Biochemist: The target is acylphosphatase from Actinomyces: MPEGPGATTAQGPGQEDPTAGRAGRAPGTRSVHVLVSGTVQGVGFRYYCQEEAQRLGLAGTVRNLDDGDVEVLARGPRHRVDALIAWLHRGPRWSRVTGVRVTEVSPDAVRGTSFQVGN

The starting minibinder is: SPEERARRLREIIKVMNTITDFGYFVADAIEDGRDPRTIRRLLRQLRRYFRRLRRAIEAFRAA

This is the structural model for those sequences.
Amino acid sequence: MPEGPGATTAQGPGQEDPTAGRAGRAPGTRSVHVLVSGTVQGVGFRYYCQEEAQRLGLAGTVRNLDDGDVEVLARGPRHRVDALIAWLHRGPRWSRVTGVRVTEVSPDAVRGTSFQVGN
Amino acid sequence: SPEERARRLREIIKVMNTITDFGYFVADAIEDGRDPRTIRRLLRQLRRYFRRLRRAIEAFRAA
Repeated sequence: MPEGPGATTAQGPGQEDPTAGRAGRAPGTRSVHVLVSGTVQGVGFRYYCQEEAQRLGLAGTVRNLDDGDVEVLARGPRHRVDALIAWLHRGPRWSRVTGVRVTEVSPDAVRGTSFQVGN
Repeated sequence: SPEERARRLREIIKVMNTITDFGYFVADAIEDGRDPRTIRRLLRQLRRYFRRLRRAIEAFRAA
């Protein structure tokens, strides 16, 4: 199992621990809210994002916001959520991503078991 | 009301933006030579977006 502790944690004590959830960033699931800024609407972003998230087996949604940002909610295995976030920094061929803001959220904030375009 | 008419016009605009957004994805899929079943599915979805646009226009015209 890959051990990717949260952004601030170095390596852990070394052993897999079924109660690692008490450490907050143990292997397992990650749930995030992501705001993507730039030239990111009207360039196919939501549909490329849906395709990538589905390839990664993640649950969540992608939406265009009225302020021009793209909003992503994603839940799944930590390393796959991290891979989606890395993809969001790049975006599809017609986009220009200038910012990616990631916030941890409750798993309950990410509804369902599949990934959909929300609007 | 003016507020309702404005809301219905904004819906038209949102659907147009969706068609543009999805259109880039479909055009890329065609150019990239995706399998014919995938292209047919994408084109069916594009037609559904155009039907949604027509409904949004009729709703605005009825206001």

Structural biologist: All structures and effects here come from comparing computed models, not from measurements.

Biochemist: What happens with F25G, D28H and R34V in the binder?

Structural biologist: F25 lies against target Y47, Y48 and E51. D28 hydrogen-bonds to target Y48 and W94 and pairs with R93, while R34 pairs with E51. The modelled interface deteriorates sharply, leaving no reliable placement, plausibly because a ring and salt bridges disappear together.

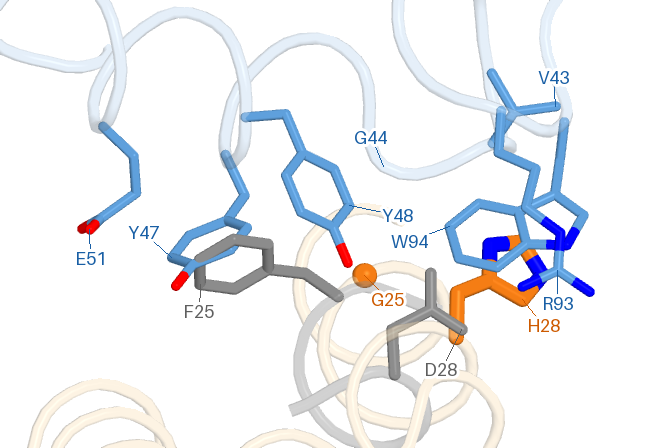
D28H and F25G near target Y47, Y48, E51, R93 and W94, with old side chains gray, new ones orange and target residues blue. Only one of the repeated predictions is pictured each time, with dashes for its possible hydrogen bonds; a bond that most other predictions lack is treated as absent in the text.

Biochemist: What about F22E, D28E and D32T?

Structural biologist: F22 rests on target Y47, and both aspartates pair with target R93. This variant comes out behind in the prediction, its position uncertain. Glutamate keeps the charge at 28 but reaches farther, which may matter, though no substitution is isolated.

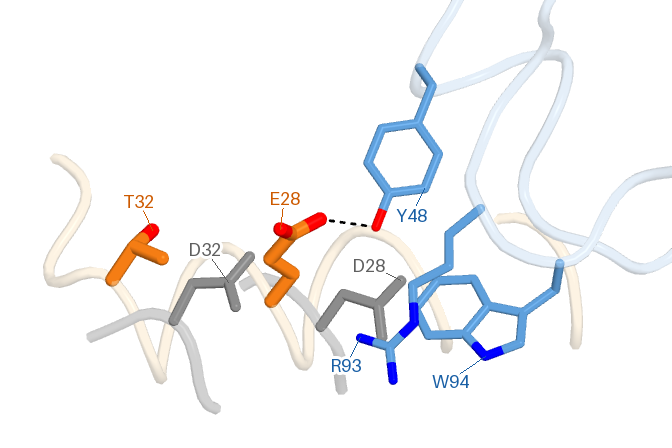
D28E and D32T beside target Y48, R93 and W94.

Biochemist: And F22H, Y24V and Y49L?

Structural biologist: Binder F22 and Y49 meet target Y47, while Y24 covers target G42, V43 and W94. The combination is expected to reduce affinity greatly. Without a dependable arrangement, the contacts cannot tell us which change is responsible.

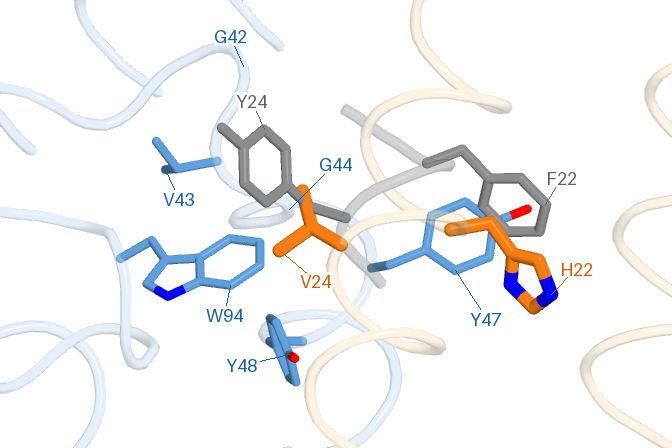
Y24V and F22H near target G42, V43, Y47 and W94.

Biochemist: How do T18D, D21M and D28L fare?

Structural biologist: T18 and D21 engage target R46, D21 also hydrogen-bonds to the target backbone at V43, G44 and F45, and D28 holds Y48, R93 and W94. The set is predicted to be very harmful, and no clear pose emerges. Methionine and leucine presumably cannot replace those polar bonds.

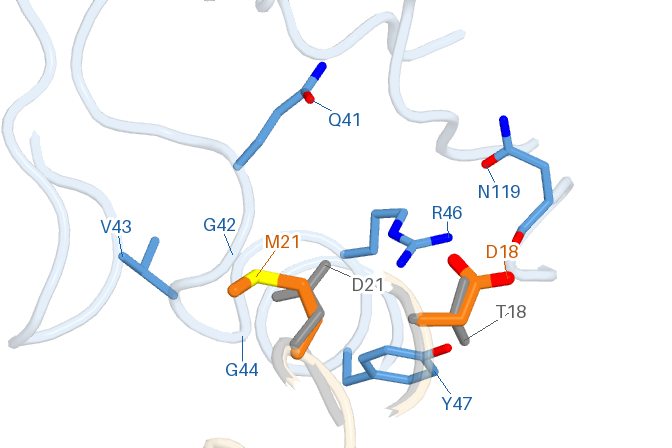
D21M and T18D overlaid on the earlier pose, near target V43, G44 and R46.

Biochemist: What do K14Q, F25K and V26I do?

Structural biologist: Of these, only F25 steadily touches the target, at Y47, Y48 and E51. The variant is predicted to destabilize the complex severely and has no settled position. Lysine is probably a poor replacement for a ring lying against tyrosines.

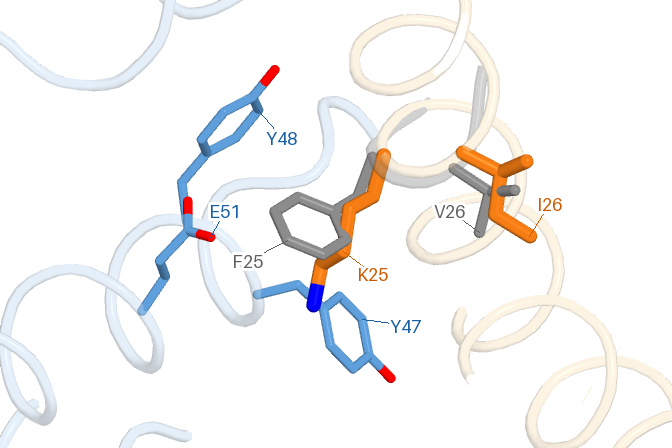
F25K and V26I superimposed on the earlier pose, with target Y47, Y48 and E51.

Biochemist: How about M16L, F22L and Y24F?

Structural biologist: M16 has no lasting contact, F22 meets target Y47, and Y24 meets target G42, V43 and W94. The modelled interface deteriorates. These changes are chemically mild, and the uncertain placement offers no explanation.

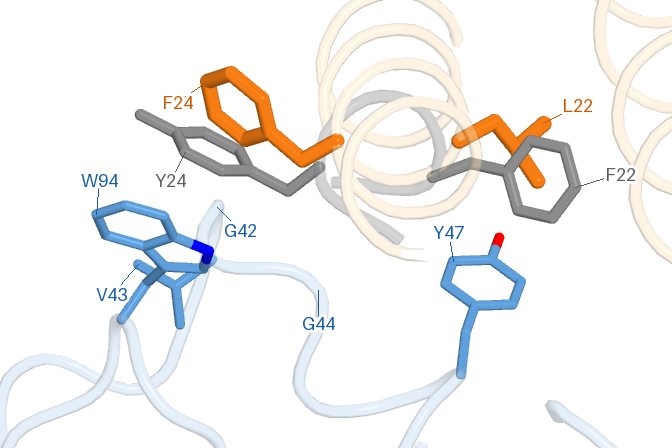
Y24F and F22L laid over the earlier pose, near target V43, Y47 and W94.

Biochemist: What follows from D21R, D28Y and D32Y?

Structural biologist: Each aspartate pairs with a target arginine, D21 with R46 and the others with R93. This variant comes out far behind in the prediction, without a credible pose. Removing the acids and bringing a positive charge toward R46 likely spoils the charge match.

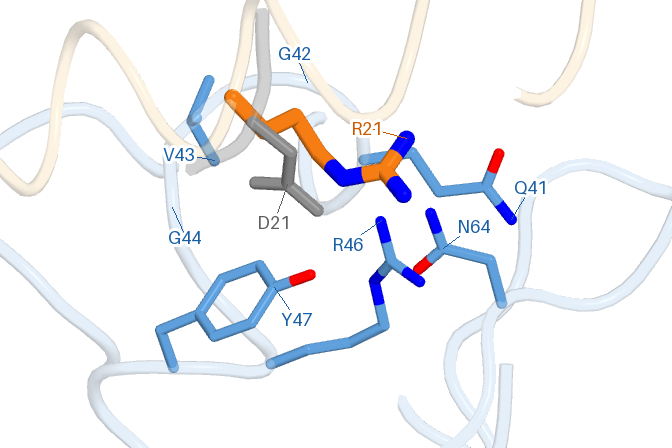
D21R overlaid on the earlier pose, among target G42, G44, R46 and N64.

Biochemist: And F22V, D32L and R34A?

Structural biologist: F22 leans on target Y47, while D32 and R34 form salt bridges with target R93 and E51. The substitutions are expected to reduce affinity, and the binder's position is unclear. Lost charge pairs, reduced packing or both could contribute.

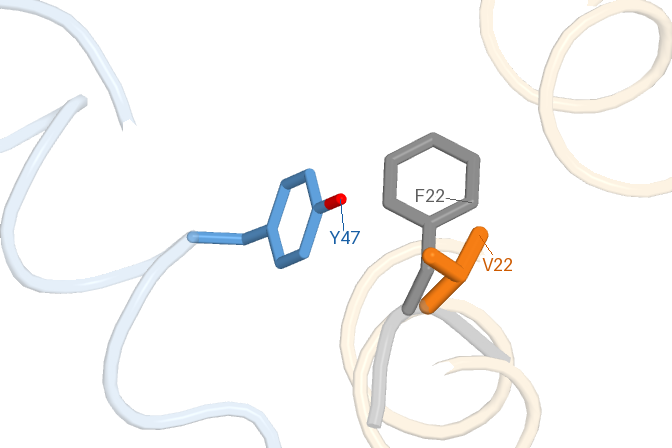
F22V beside target Y47.

Biochemist: What happens with T20K, F25V and D32P?

Structural biologist: T20 grazes target G42, F25 covers Y47, Y48 and E51, and D32 pairs with R93. The prediction is about level, so the starting design remains the current lead. However, the binder sits differently: K20 pairs with target E51, V25 meets V43 and W94, and P32 has no steady partner. That says little about valine's fit in the original pose.

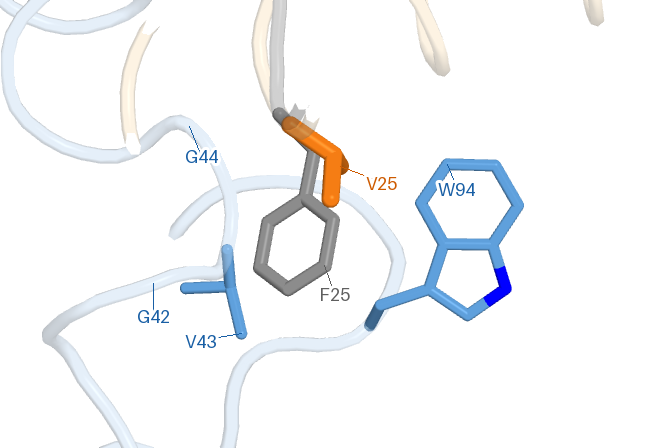
F25V near target V43 and W94, with the old binder laid onto the new pose.

Biochemist: What about F25W, E31Q and R34A?

Structural biologist: F25 lies on target Y47, Y48 and E51, E31 brushes R93, and R34 pairs with E51. The modelled interface deteriorates badly, with no trustworthy placement. Tryptophan may be too bulky here, although the lost salt bridge is another candidate.

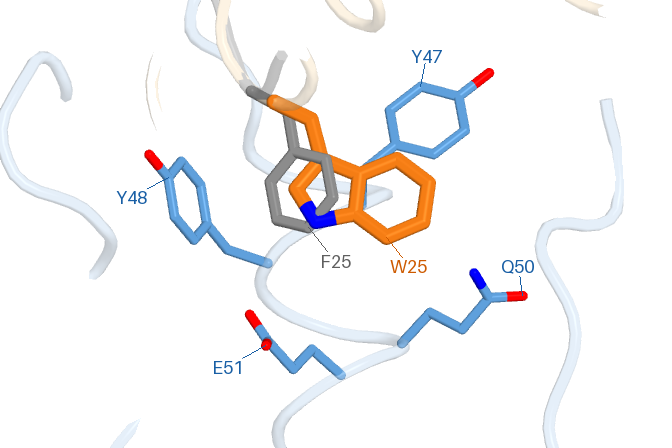
F25W against target Y47, Y48, Q50 and E51.

Biochemist: How do D21S, D28E and D32M compare?

Structural biologist: D21 holds the target backbone around G44 and pairs with R46, while D28 and D32 share target R93. The changes are predicted to destabilize the complex greatly. The pose is unresolved, but small, neutral serine probably cannot reproduce the bonding of a carboxylate.

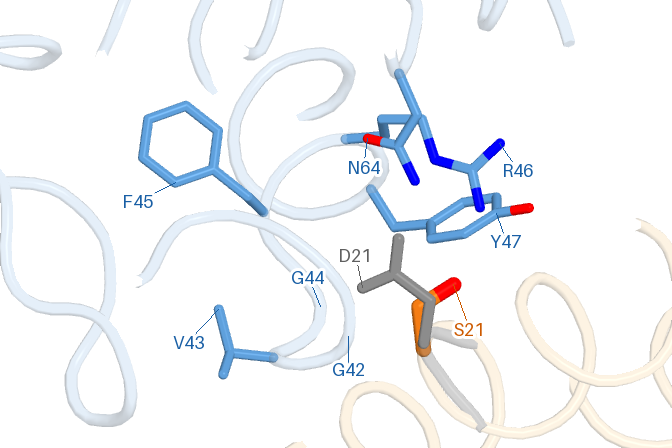
D21S superimposed on the earlier pose, near target V43, G44, F45 and R46.

Biochemist: And F22R, F25V and R34N?

Structural biologist: Both phenylalanines touch target Y47, F25 also reaches Y48 and E51, and R34 pairs with E51. This variant falls far behind in the prediction and finds no definite position. Stripping hydrophobic cover from the target's tyrosines is one plausible cause.

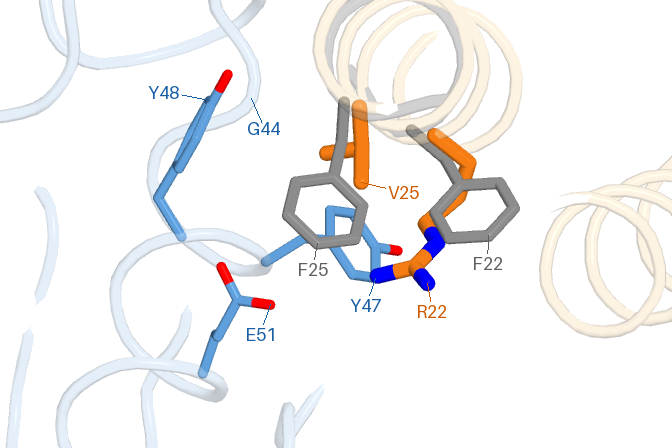
F25V and F22R laid over the earlier pose, beside target Y47, Y48 and E51.

Biochemist: What do I12V, T20I and Y24V do?

Structural biologist: I12 has no steady partner, T20 skims target G42, and Y24 covers G42, V43 and W94. Together the substitutions are expected to enhance affinity greatly, and this becomes the current lead. I20 now rests on target G42, V24 fits against V43, G44 and W94, and V12 still lacks a partner. Compact, branched hydrophobic side chains may suit this glycine-rich loop. Y24V also appears in an earlier losing variant, so its companions evidently matter.

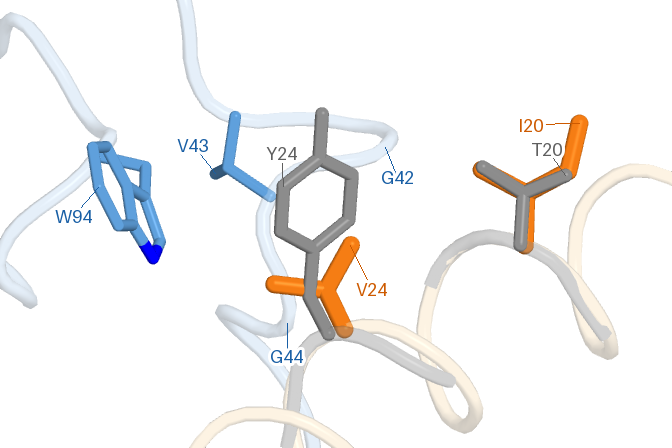
Y24V and T20I beside target G42, V43, G44 and W94.

Biochemist: On that lead, what about R10K, K14D and V26I?

Structural biologist: K14 lightly touches target D66, and the other two lack steady contacts. The modelled interface improves, so all three are kept. K10 forms a salt bridge with D66, I26 stays unengaged, and binder D21 trades a backbone hydrogen bond at target F45 for one at G42. The new bridge may outweigh the repulsion expected from D14, which sits near the similarly charged D66.

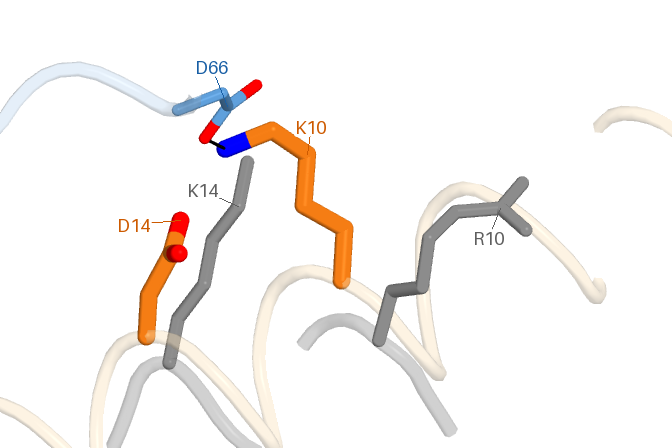
R10K and K14D near target D66.

Biochemist: How about N17R, T18N and D32A?

Structural biologist: N17 brushes target R46, T18 hydrogen-bonds to R46 and the backbone of target N119, and D32 pairs with R93. The variant is predicted to be harmful. R17 still only grazes R46, and N18 keeps those hydrogen bonds, but A32 loses the salt bridge. Binder E31 picks up R93, apparently without making up for that loss or for reduced packing by binder I20, D21 and D28.

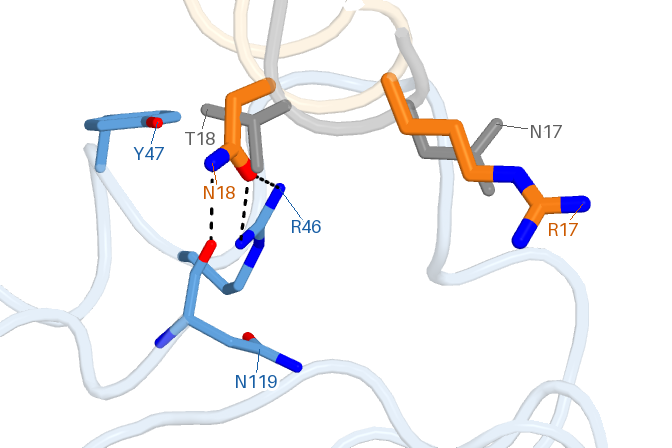
T18N and N17R beside target R46, Y47 and N119.

Biochemist: What happens with D28Q, R34Q and Y49W?

Structural biologist: D28 bonds to target Y48, R93 and W94, R34 pairs with E51, and Y49 packs against and hydrogen-bonds to Y47. The set is expected to reduce affinity sharply. Q28 keeps its packing and hydrogen-bonds to R93, but loses the salt bridge and the bonds to Y48 and W94. Q34 lets go of E51, and W49 hardly reaches Y47. Binder E31 gains R93, while D21 loses packing on R46 and a bond to target N64. The eroded polar network is the likely cause.

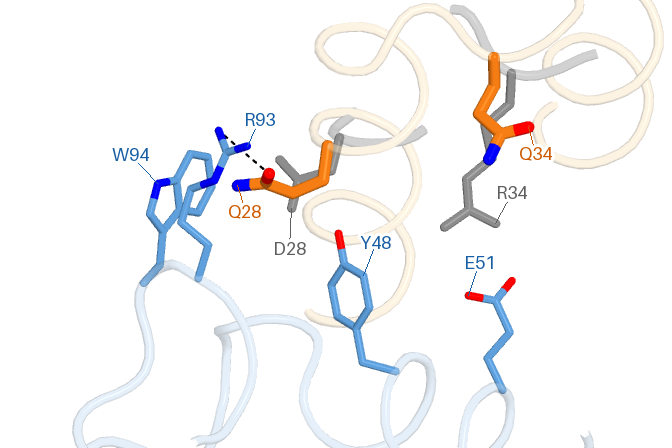
D28Q and R34Q near target Y48, E51, R93 and W94.

Biochemist: And F22L, R37A and Y49L?

Structural biologist: F22 and Y49 both contact target Y47, while R37 has no steady partner. This variant comes out ahead in the prediction and becomes the current lead. L22 still rests on Y47, L49 only skims it, and A37 stays unengaged. Binder T18 gains packing against target N119, while D21 loses its packing on R46 and its bond to N64. These contacts do not readily explain the gain.

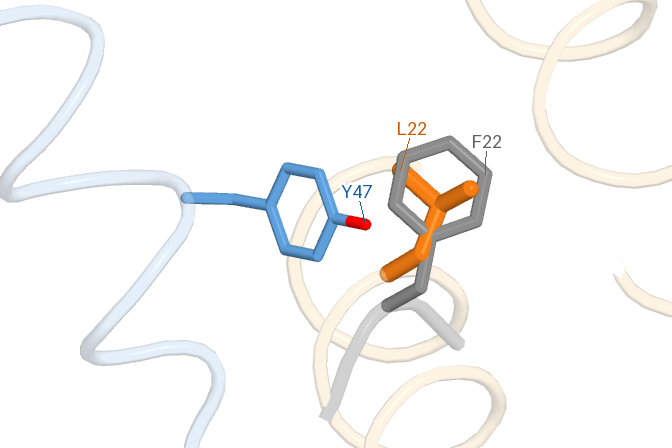
F22L beside target Y47.

Biochemist: Which design is best overall?

Structural biologist: That latest lead, which comes out far ahead of the start in the prediction and has a confidently modelled interface. It carries R10K, I12V, K14D, T20I, F22L, Y24V, V26I, R37A and Y49L: SPEERARRLKEVIDVMNTIIDLGVFIADAIEDGRDPATIRRLLRQLRRLFRRLRRAIEAFRAA

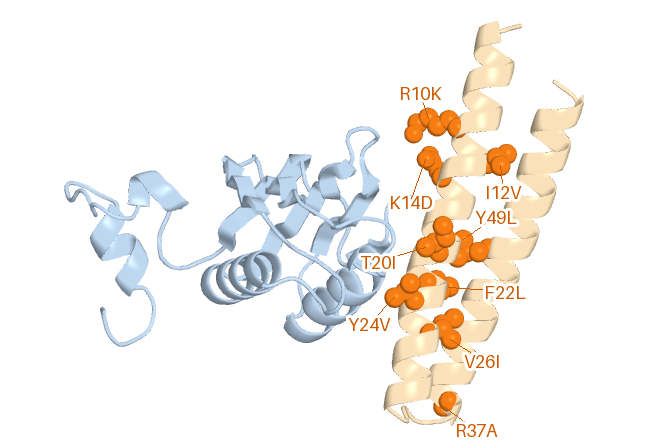
The final complex, with the target pale blue, the binder pale orange and side chains that differ from the start as orange spheres.

Biochemist: So what does this target want from a binder?

Structural biologist: The predictions favor a helix presenting aspartate at 21, for the target's G42 to G44 backbone and R46, and at 28, for Y48, R93 and W94. Around them they favor hydrophobic side chains: isoleucine at 20 and valine at 24 against the glycine-rich loop, leucine at 22 on Y47, and phenylalanine at 25 across Y47 and Y48. Binder T18 adds hydrogen bonds to R46 and N119, while K10, D32 and R34 pair with target D66, R93 and E51.

Because the substitutions come in groups, individual roles remain inferences. Still, every variant replacing D21, D28 or R34 falls behind in the prediction, and replacing F25 goes with a large loss or a different pose. The models argue against disturbing those positions, whereas aromatic rings at 22, 24 and 49 appear dispensable.